# Antibody mutations at a strand-and-loop site on TDRD12

A protein surface lined with lysine, arginine and exposed backbone poses a mixed chemical problem. A binder must complement the charges, replace hydrogen bonds to water and still find nonpolar surface to bury. Here that surface belonged to the putative ATP-dependent RNA helicase TDRD12 of Bombyx mori, and the binder was an antibody Fv. All structures and binding outcomes were computed, and none was checked by experiment.

Target sequence: LSKPKICWSQNKNTVKLKILIAGIEDYKLKIEDRAVAFSANHCDVEYGFKLELYGVVDVNKSRHSNKGQYVLVTMTKLMCRNWLALT

Starting antibody: VH: QVQLVQSGAEVKKPGASVKVSCKAFGYTFTGYFMHWVRQAPGQGLEWVGWINPNSGYTKYAQKFQGRVTMTRDTSISTAYMELSRLRSDDTAVYYCARWDEDWDFGAFDIWGQGTMVTVSS VL: DIQMTQSPSSVSASVGDRVTIACRASQDISSYLNWYQQRPGKAPQLLIYAASSLQSGVPSRFSGSGSGTDFTLTINSLQPEDFATYYCQQYDSFPYTFGGGTKLEIK

Structure prediction before any mutation:
Amino acid sequence: LSKPKICWSQNKNTVKLKILIAGIEDYKLKIEDRAVAFSANHCDVEYGFKLELYGVVDVNKSRHSNKGQYVLVTMTKLMCRNWLALT
Amino acid sequence: QVQLVQSGAEVKKPGASVKVSCKAFGYTFTGYFMHWVRQAPGQGLEWVGWINPNSGYTKYAQKFQGRVTMTRDTSISTAYMELSRLRSDDTAVYYCARWDEDWDFGAFDIWGQGTMVTVSS
Amino acid sequence: DIQMTQSPSSVSASVGDRVTIACRASQDISSYLNWYQQRPGKAPQLLIYAASSLQSGVPSRFSGSGSGTDFTLTINSLQPEDFATYYCQQYDSFPYTFGGGTKLEIK
């Protein structure tokens, strides 16, 4: 199972995660209180990962979308403070 | 100076193919995805597809899948769009446009001048 | 696919007027919306990105606002060179889609 390249950023309210797979057609993404899981089959490669997050997120105020050049995951923090790391 | 210069107007018959070129100046060609957008006379803008000039990877809008091919030649900083089995409703101005993105905010910041493709019997 | 609905489809106004153009997305697109200006016979040009950020070199009489599903382009003190068609474009979700355009005619 291949692990896609990821990068991330934050402000006090949100954490944004880029999953750097361009042109993806289908993927599965699950956001939990303290975890995010990703899987996809793209160009005959199976991708997947699960990250255990540094902090707690509000699942109902979190979203994801295929932005073309990457999948963007936007997670709303439950506590409005900077995380020391993604995980 | 950053610009995109496209090949000249084309007149084609139904069933033919057309290949439009788009030469990039003043920036690192392989650093930005190149998109193609078309505009039928008197109509709005319609996305056709993209190419990553670095890898050659392409993605096309569903309605063009199977009829469009996007390529590039990095040695001359030029992108190409070829559309086959032309129909009269393919008559449009075809634009190349550079997608520039700062982390998660992007836009088509540079457009070619457009190439008119007329398909008539 | 996300549908982008622009209104009005056309508007006539006088030099010096304030004009407002609306763009509505069929689903929440956050602030992932751009505005382009297309003068007759010319390619589109980027005007506003990220819903409200003015592209370099664009006059300050242009402004954008909104987030979620409802967005607005405003032109204060309309000038003769603003005679053009304006398009919104979303890039929250692939494929990228454009609004149908708003043609601004100057009396």
């Amino acid at each position: 199972l291949s692990k896609p390249k990821i990068c991330w950023s934050q402000n006090k309210n949100t954490v944004k995660l880029k999953i750097l797979i361009a042109g993806i057609e289908d993927y599965k993404l699950k956001i939990e209180d303290r975890a995010v899981a990703f899987s996809a089959n793209h160009c005959d490669v199976e991708y997947g990962f699960k990250l255990e997050l540094y902090g707690v997120v509000d699942v109902n105020k979190s979203r994801h979308s295929n932005k073309g050049q990457y999948v963007l995951v936007t997670m709303t923090k439950l506590m409005c403070r900077n995380w020391l790391a993604l995980t | 100076q950053v610009q995109l210069v496209q090949s000249g107007a084309e007149v084609k018959k139904p069933g033919a193919s057309v290949k439009v070129s788009c030469k990039a100046f003043g920036y690192t060609f392989t650093g930005y995805f190149m998109h193609w957008v078309r505009q039928a006379p008197g109509q709005g803008l319609e996305w056709v597809g993209w190419i990553n000039p670095n890898s050659g990877y392409t993605k096309y809008a569903q309605k063009f899948q199977g009829r469009v091919t996007m390529t590039r030649d990095t040695s001359i900083s030029t992108a190409y769009m070829e559309l086959s089995r032309l129909r009269s409703d393919d008559t449009a101005v075809y634009y190349c446009a550079r997608w520039d993105e700062d982390w998660d905010f992007g836009a088509f910041d540079i457009w070619g001048q457009g190439t008119m493709v007329t398909v008539s019997s | 696919d996300i549908q982008m609905t622009q209104s009005p489809s056309s508007v006539s106004a006088s030099v010096g007027d304030r004009v407002t153009i609306a763009c509505r997305a069929s689903q929440d697109i956050s602030s992932y919306l751009n505005w382009y200006q297309q003068r007759p016979g010319k390619a589109p040009q980027l005007l506003i990105y990220a819903a409200s950020s003015l592209q370099s070199g664009v006059p300050s009489r242009f402004s954008g606002s909104g987030s979620g599903t409802d967005f607005t382009l405003t032109i204060n003190s309309l000038q003769p060179e603003d005679f053009a068609t304006y398009y919104c474009q979303q890039y929250d979700s692939f494929p990228y889609t454009f609004g149908g355009g708003t043609k601004l005619e100057i009396k």

Numbering runs sequentially along each chain, without an antibody scheme, and antibody residues are labelled heavy or light.

In the starting model, heavy W103 lay across target C7, W8, S9, K16 and K18, while the light chain followed target R63 to G68. Salt bridges joined heavy K59 to target E25, heavy D104 to target K16, and light D92 to target R63. Each mutant was made from the best design so far, called the working design, and compared with it.

1. Predicted affinity for heavy F33Y + light S30N went up. Heavy Y33, in CDR-H1, kept the contact with target Q69 but gave up target A22, which heavy Y57 picked up. Light residue 30 only grazed target R63 as either serine or asparagine. A more polar ring may have suited the neighboring glutamine, although neither mutation was tested alone. Both entered the working design.

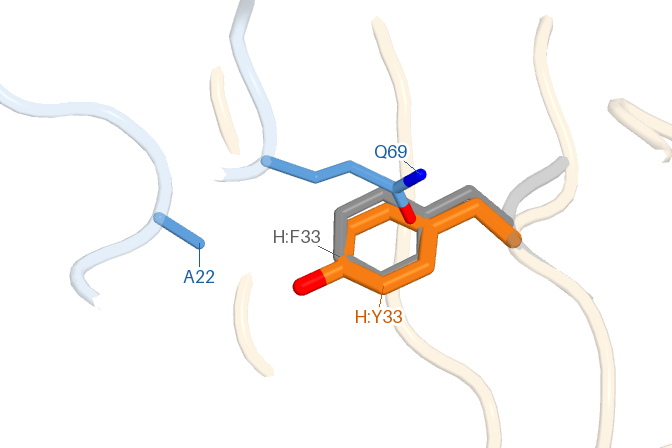
Heavy F33Y beside target A22 and Q69, with the old side chain gray, the new one orange and target residues blue. Here and below, any dashes link polar atoms that lie close in one sampled model; the discussion ignores those that don't recur across predictions.

2. Following heavy Y57W + heavy E101D + light N30S, the complex showed greatly impaired predicted binding. Heavy Y57, in CDR-H2, had rested on target A22 and G23, whereas tryptophan met target C43 instead. The shorter heavy D101 still packed against target Y70 and hydrogen-bonded to it, and light D92 gained polar contacts with target K67. Losing the fit against the target loop was a plausible cause, but was not isolated. The mutant was discarded.

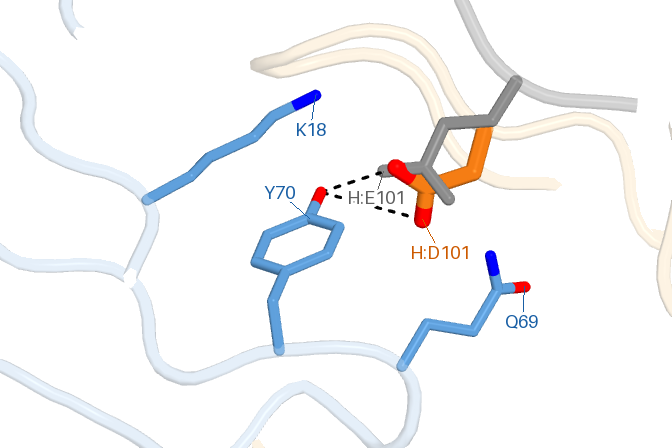
Heavy E101D with target K18, Q69 and Y70.

3. Light N30S + light A50W amounted to a neutral change in predicted binding. Light position 50, in CDR-L2, made no lasting target contact even as tryptophan. Elsewhere, backbone hydrogen bonds to target K18 and R63 disappeared, while one to target K67 appeared and packing shifted. These changes may have offset each other, and the working design stood.

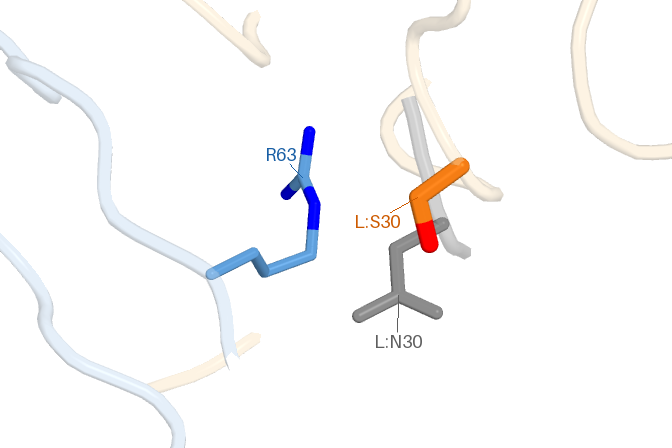
Light N30S beside target R63.

4. With heavy G31E + light N30S, recognition of the target was predicted to continue essentially unaltered. The new CDR-H1 glutamate, like the glycine before it, found no stable partner. Light D28 gained a salt bridge to target R63 and heavy D104 a backbone hydrogen bond to target K67, but exposed polar pairs often barely repay the cost of shedding water. Neither mutation was kept.

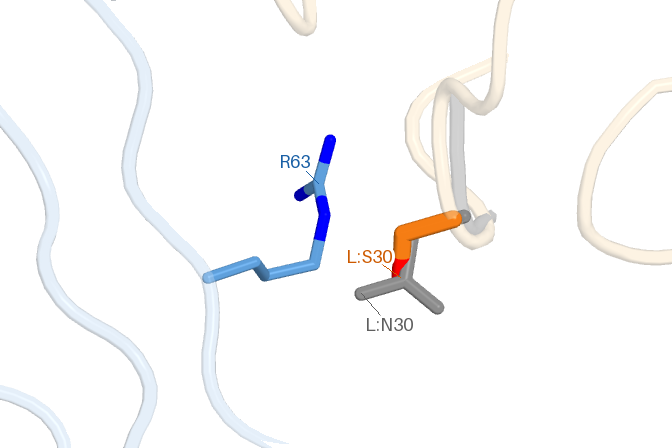
The light N30S mutation and target R63.

5. Predicted affinity for heavy F105Y + light N30S stayed about the same. Adding a hydroxyl took this CDR-H3 ring from no stable contact to a glancing one with target K16, probably too little to matter. Light S30 remained at the fringe of target R63, and the working design was unchanged.

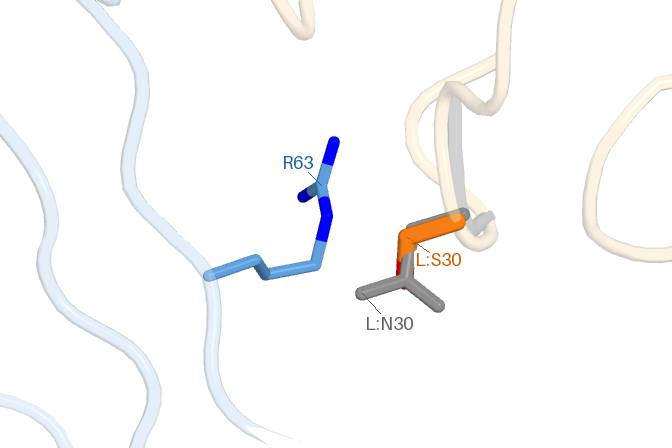
Target R63 alongside light N30S.

6. Following heavy D102E + light N30S, the complex showed slightly improved predicted binding. Neither acid at heavy 102, in CDR-H3, engaged the target steadily, and light residue 30 still only brushed target R63, so the contacts did not explain the gain. This became the working design, with heavy Y33 and E102 and the original light S30.

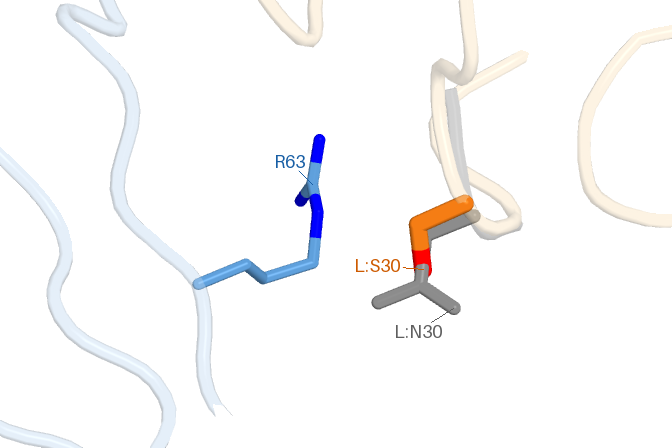
Light N30S shown with target R63.

7. Heavy N52D + heavy E102D was a predicted setback. Neither position held the target before or after, but heavy Y57 lost a hydrogen bond that it made to the backbone of target A22 in the working design. A new charge at heavy 52 might have disturbed CDR-H2 indirectly. The mutant was dropped.

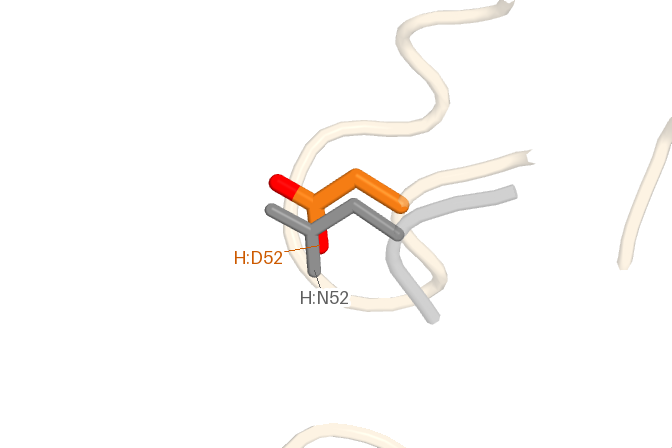
Heavy N52D, with no target residue close enough to be drawn.

8. With heavy E102D + heavy G106A, recognition was expected to deteriorate. Heavy D102 skimmed target K18 and Y70, and heavy 106 remained without a steady contact. Heavy W103 gained packing on target L17 and L72 but lost its backbone hydrogen bond to target K18, while CDR-H2 lost contacts with target A22 and G23. Glycine permits backbone shapes that alanine resists, so CDR-H3 may have been strained. Neither mutation was carried forward.

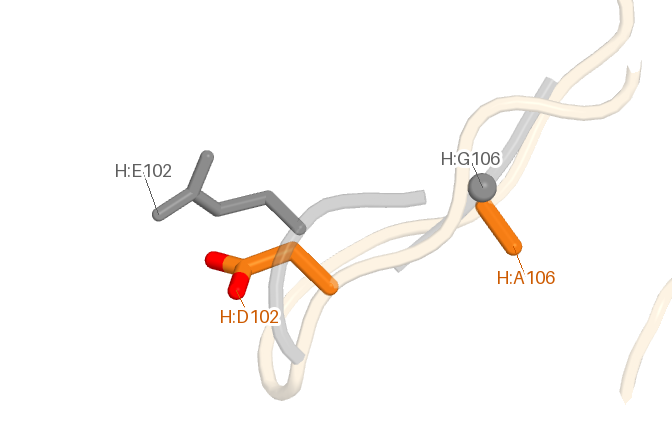
Heavy E102D + heavy G106A, with no target residue near enough to show.

9. Predicted affinity for heavy E102D + light Y91F was about unchanged. Light residue 91, in CDR-L3, kept its backbone hydrogen bond to target K67, which evidently did not need the tyrosine hydroxyl. The result also suggested that heavy E102D was not the main cause of the previous two setbacks. The working design stayed as it was.

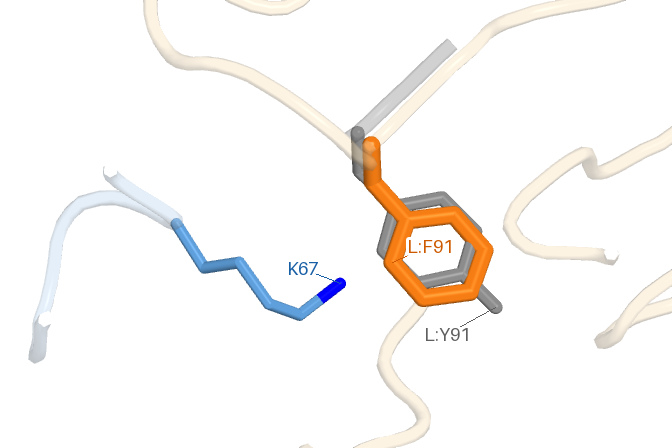
Light Y91F beside target K67.

10. Following heavy Y32H + light S93W, the modelled complex showed improved binding. Serine at light 93 had scarcely reached target S65 and N66, whereas tryptophan lay against both, and nearby light Y91 gained packing on target K67. Heavy residue 32 made no steady contact in either form. A broad ring covering the target strand was the likelier explanation, apparently outweighing the loss of the heavy Y57 hydrogen bond to target A22. Both mutations joined the working design.

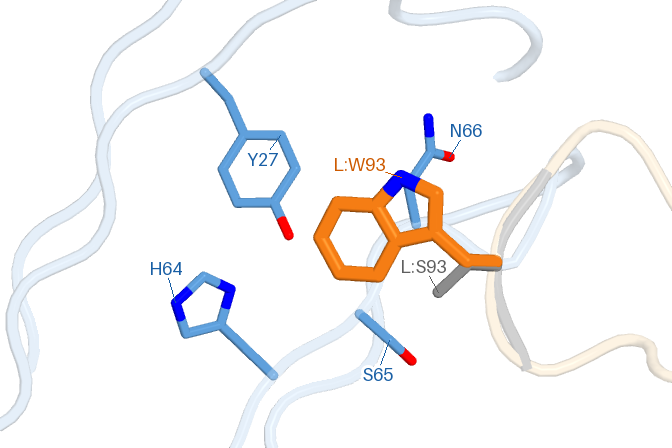
Light S93W with target Y27, H64, S65 and N66.

11. Heavy H32Y + heavy E102D + light W93T was a slight setback in predicted binding. Threonine made only marginal contact with target S65 and N66, light Y91 lost its packing on target K67, and heavy W50 traded target Q69 for G23. This fitted a benefit from a large side chain at light 93, though the heavy reversions, both without steady contacts, could have contributed. The mutant was set aside.

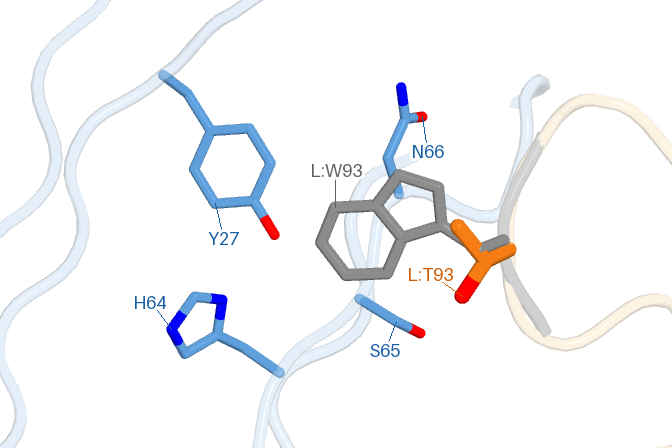
Light W93T with target Y27, H64, S65 and N66.

12. With heavy W103E + heavy D104E + light F94T, recognition was predicted to deteriorate. Glutamate at heavy 103 preserved the backbone hydrogen bonds but none of the tryptophan's packing across the target strands. Light T94 likewise kept its backbone bond to target N66 while losing the ring's packing on target N66 and G68. Heavy E104 retained the salt bridge to target K16. Because these polar links survived, lost aromatic surface seemed the best explanation. The working design was retained.

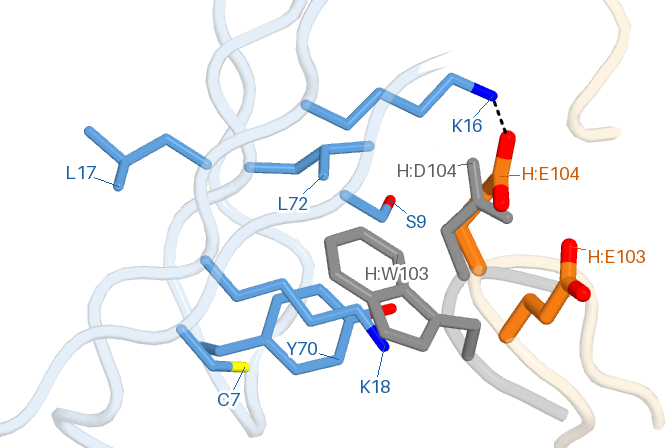
Heavy W103E + heavy D104E among target C7, S9, K16, L17, K18, Y70 and L72.

13. Predicted affinity for heavy W103K + light Y32T + light Y96Q fell sharply. The antibody could not be placed reliably, so its new contacts were unknown. Previously, heavy W103 had covered the target strands, light Y32 had leaned on target K67 and L72, and light Y96 had hydrogen-bonded to the target K67 backbone. Removing all three rings and introducing a positive charge near target K16 and K18 could both have hurt. The mutant was discarded.

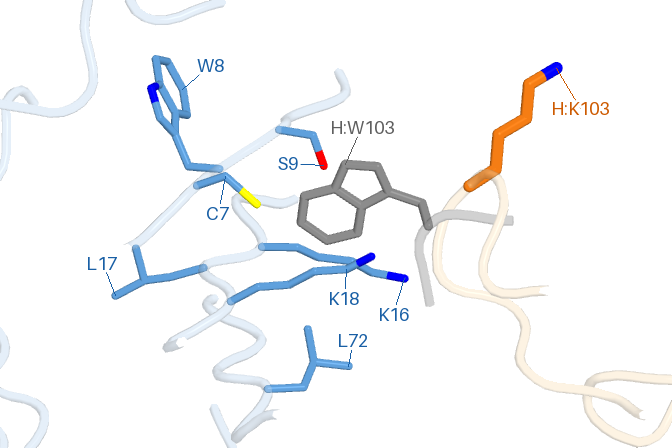
Heavy W103K with target C7, W8, S9, K16, L17, K18 and L72.

14. Following heavy H32Y + heavy E102D + light W93D, predicted binding was probably impaired. Aspartate formed a hydrogen bond to the backbone of target N66 but surrendered the tryptophan's packing. Light Y91 again lost its packing on target K67, and heavy W50 exchanged target G68 and Q69 for G23. The new bond may not have compensated for the lost coverage, and these mutations were not kept.

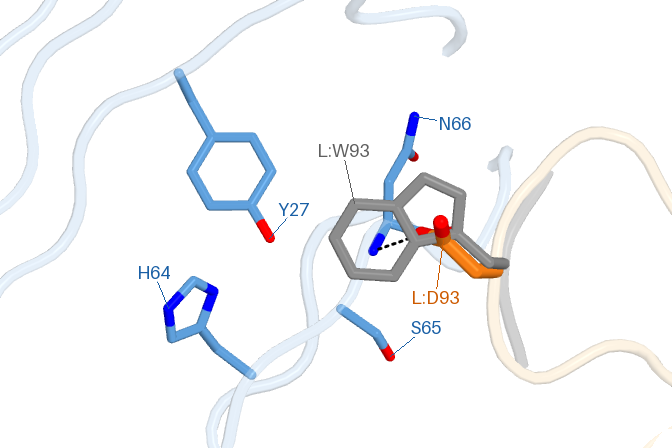
Light W93D with target Y27, H64, S65 and N66.

15. Heavy Y33W + heavy S55E + heavy E102D + light D28E + light A51S was a slight predicted improvement. Heavy W33 spanned target A22 and Q69, where tyrosine had reached only Q69. Light E28 lost the backbone hydrogen bond to target R63, and the other three positions had no stable target contact. The wider ring may have helped, but its effect could not be separated from the rest. All five mutations were carried forward.

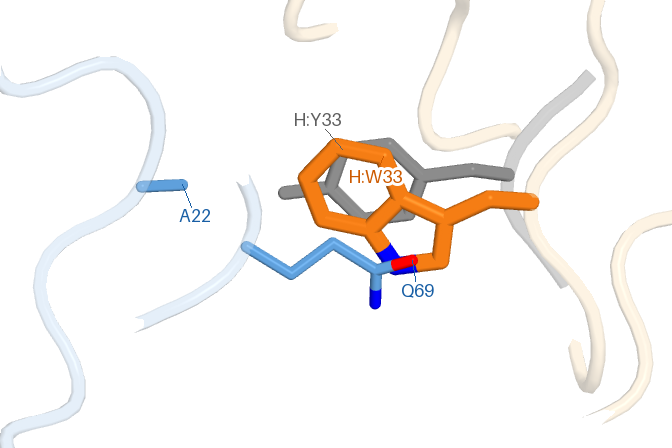
Heavy Y33W beside target A22 and Q69.

Mutant 15 was the best design overall, with a confidently modelled interface and far better predicted binding than the start. Its net mutations were heavy Y32H + F33W + S55E and light D28E + A51S + S93W.

Final antibody: VH: QVQLVQSGAEVKKPGASVKVSCKAFGYTFTGHWMHWVRQAPGQGLEWVGWINPNEGYTKYAQKFQGRVTMTRDTSISTAYMELSRLRSDDTAVYYCARWDEDWDFGAFDIWGQGTMVTVSS VL: DIQMTQSPSSVSASVGDRVTIACRASQEISSYLNWYQQRPGKAPQLLIYASSSLQSGVPSRFSGSGSGTDFTLTINSLQPEDFATYYCQQYDWFPYTFGGGTKLEIK

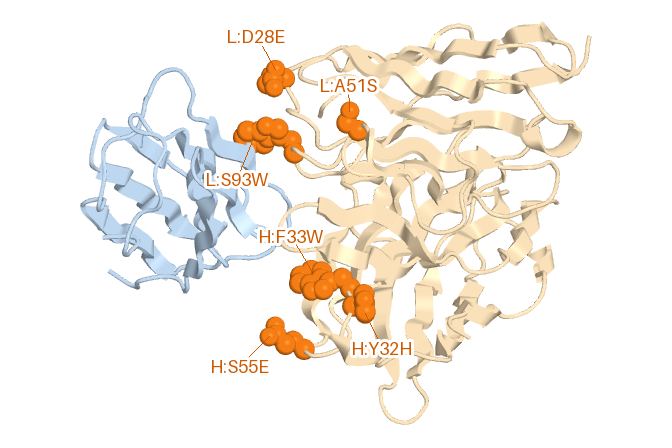
The final complex, with the target pale blue, the antibody pale orange and side chains that differ from the start as orange spheres.

The predictions favored a binder that laid broad aromatic side chains over this polar surface: tryptophan at heavy 103 across the strands, at light 93 against target S65 and N66, and at heavy 33 against target A22 and Q69. Heavy W50 and Y57 and light Y32 and F94 extended that coverage. The favored designs also kept acids at heavy 104 and light 92 opposite target K16 and R63, and lysine at heavy 59 opposite target E25. Hydrogen bonds tied heavy E101 to target Y70, and light 91, 94 and 96 to target N66 and K67.

The predictions disfavored mutants that replaced interface rings with smaller or charged residues, enlarged heavy Y57, or altered heavy N52 or G106, while extra bulk or charge at the periphery generally offered little. Because the mutations came in groups, each preference remained an inference, but together they pointed toward keeping the polar anchors and adding aromatic surface where it could reach the target.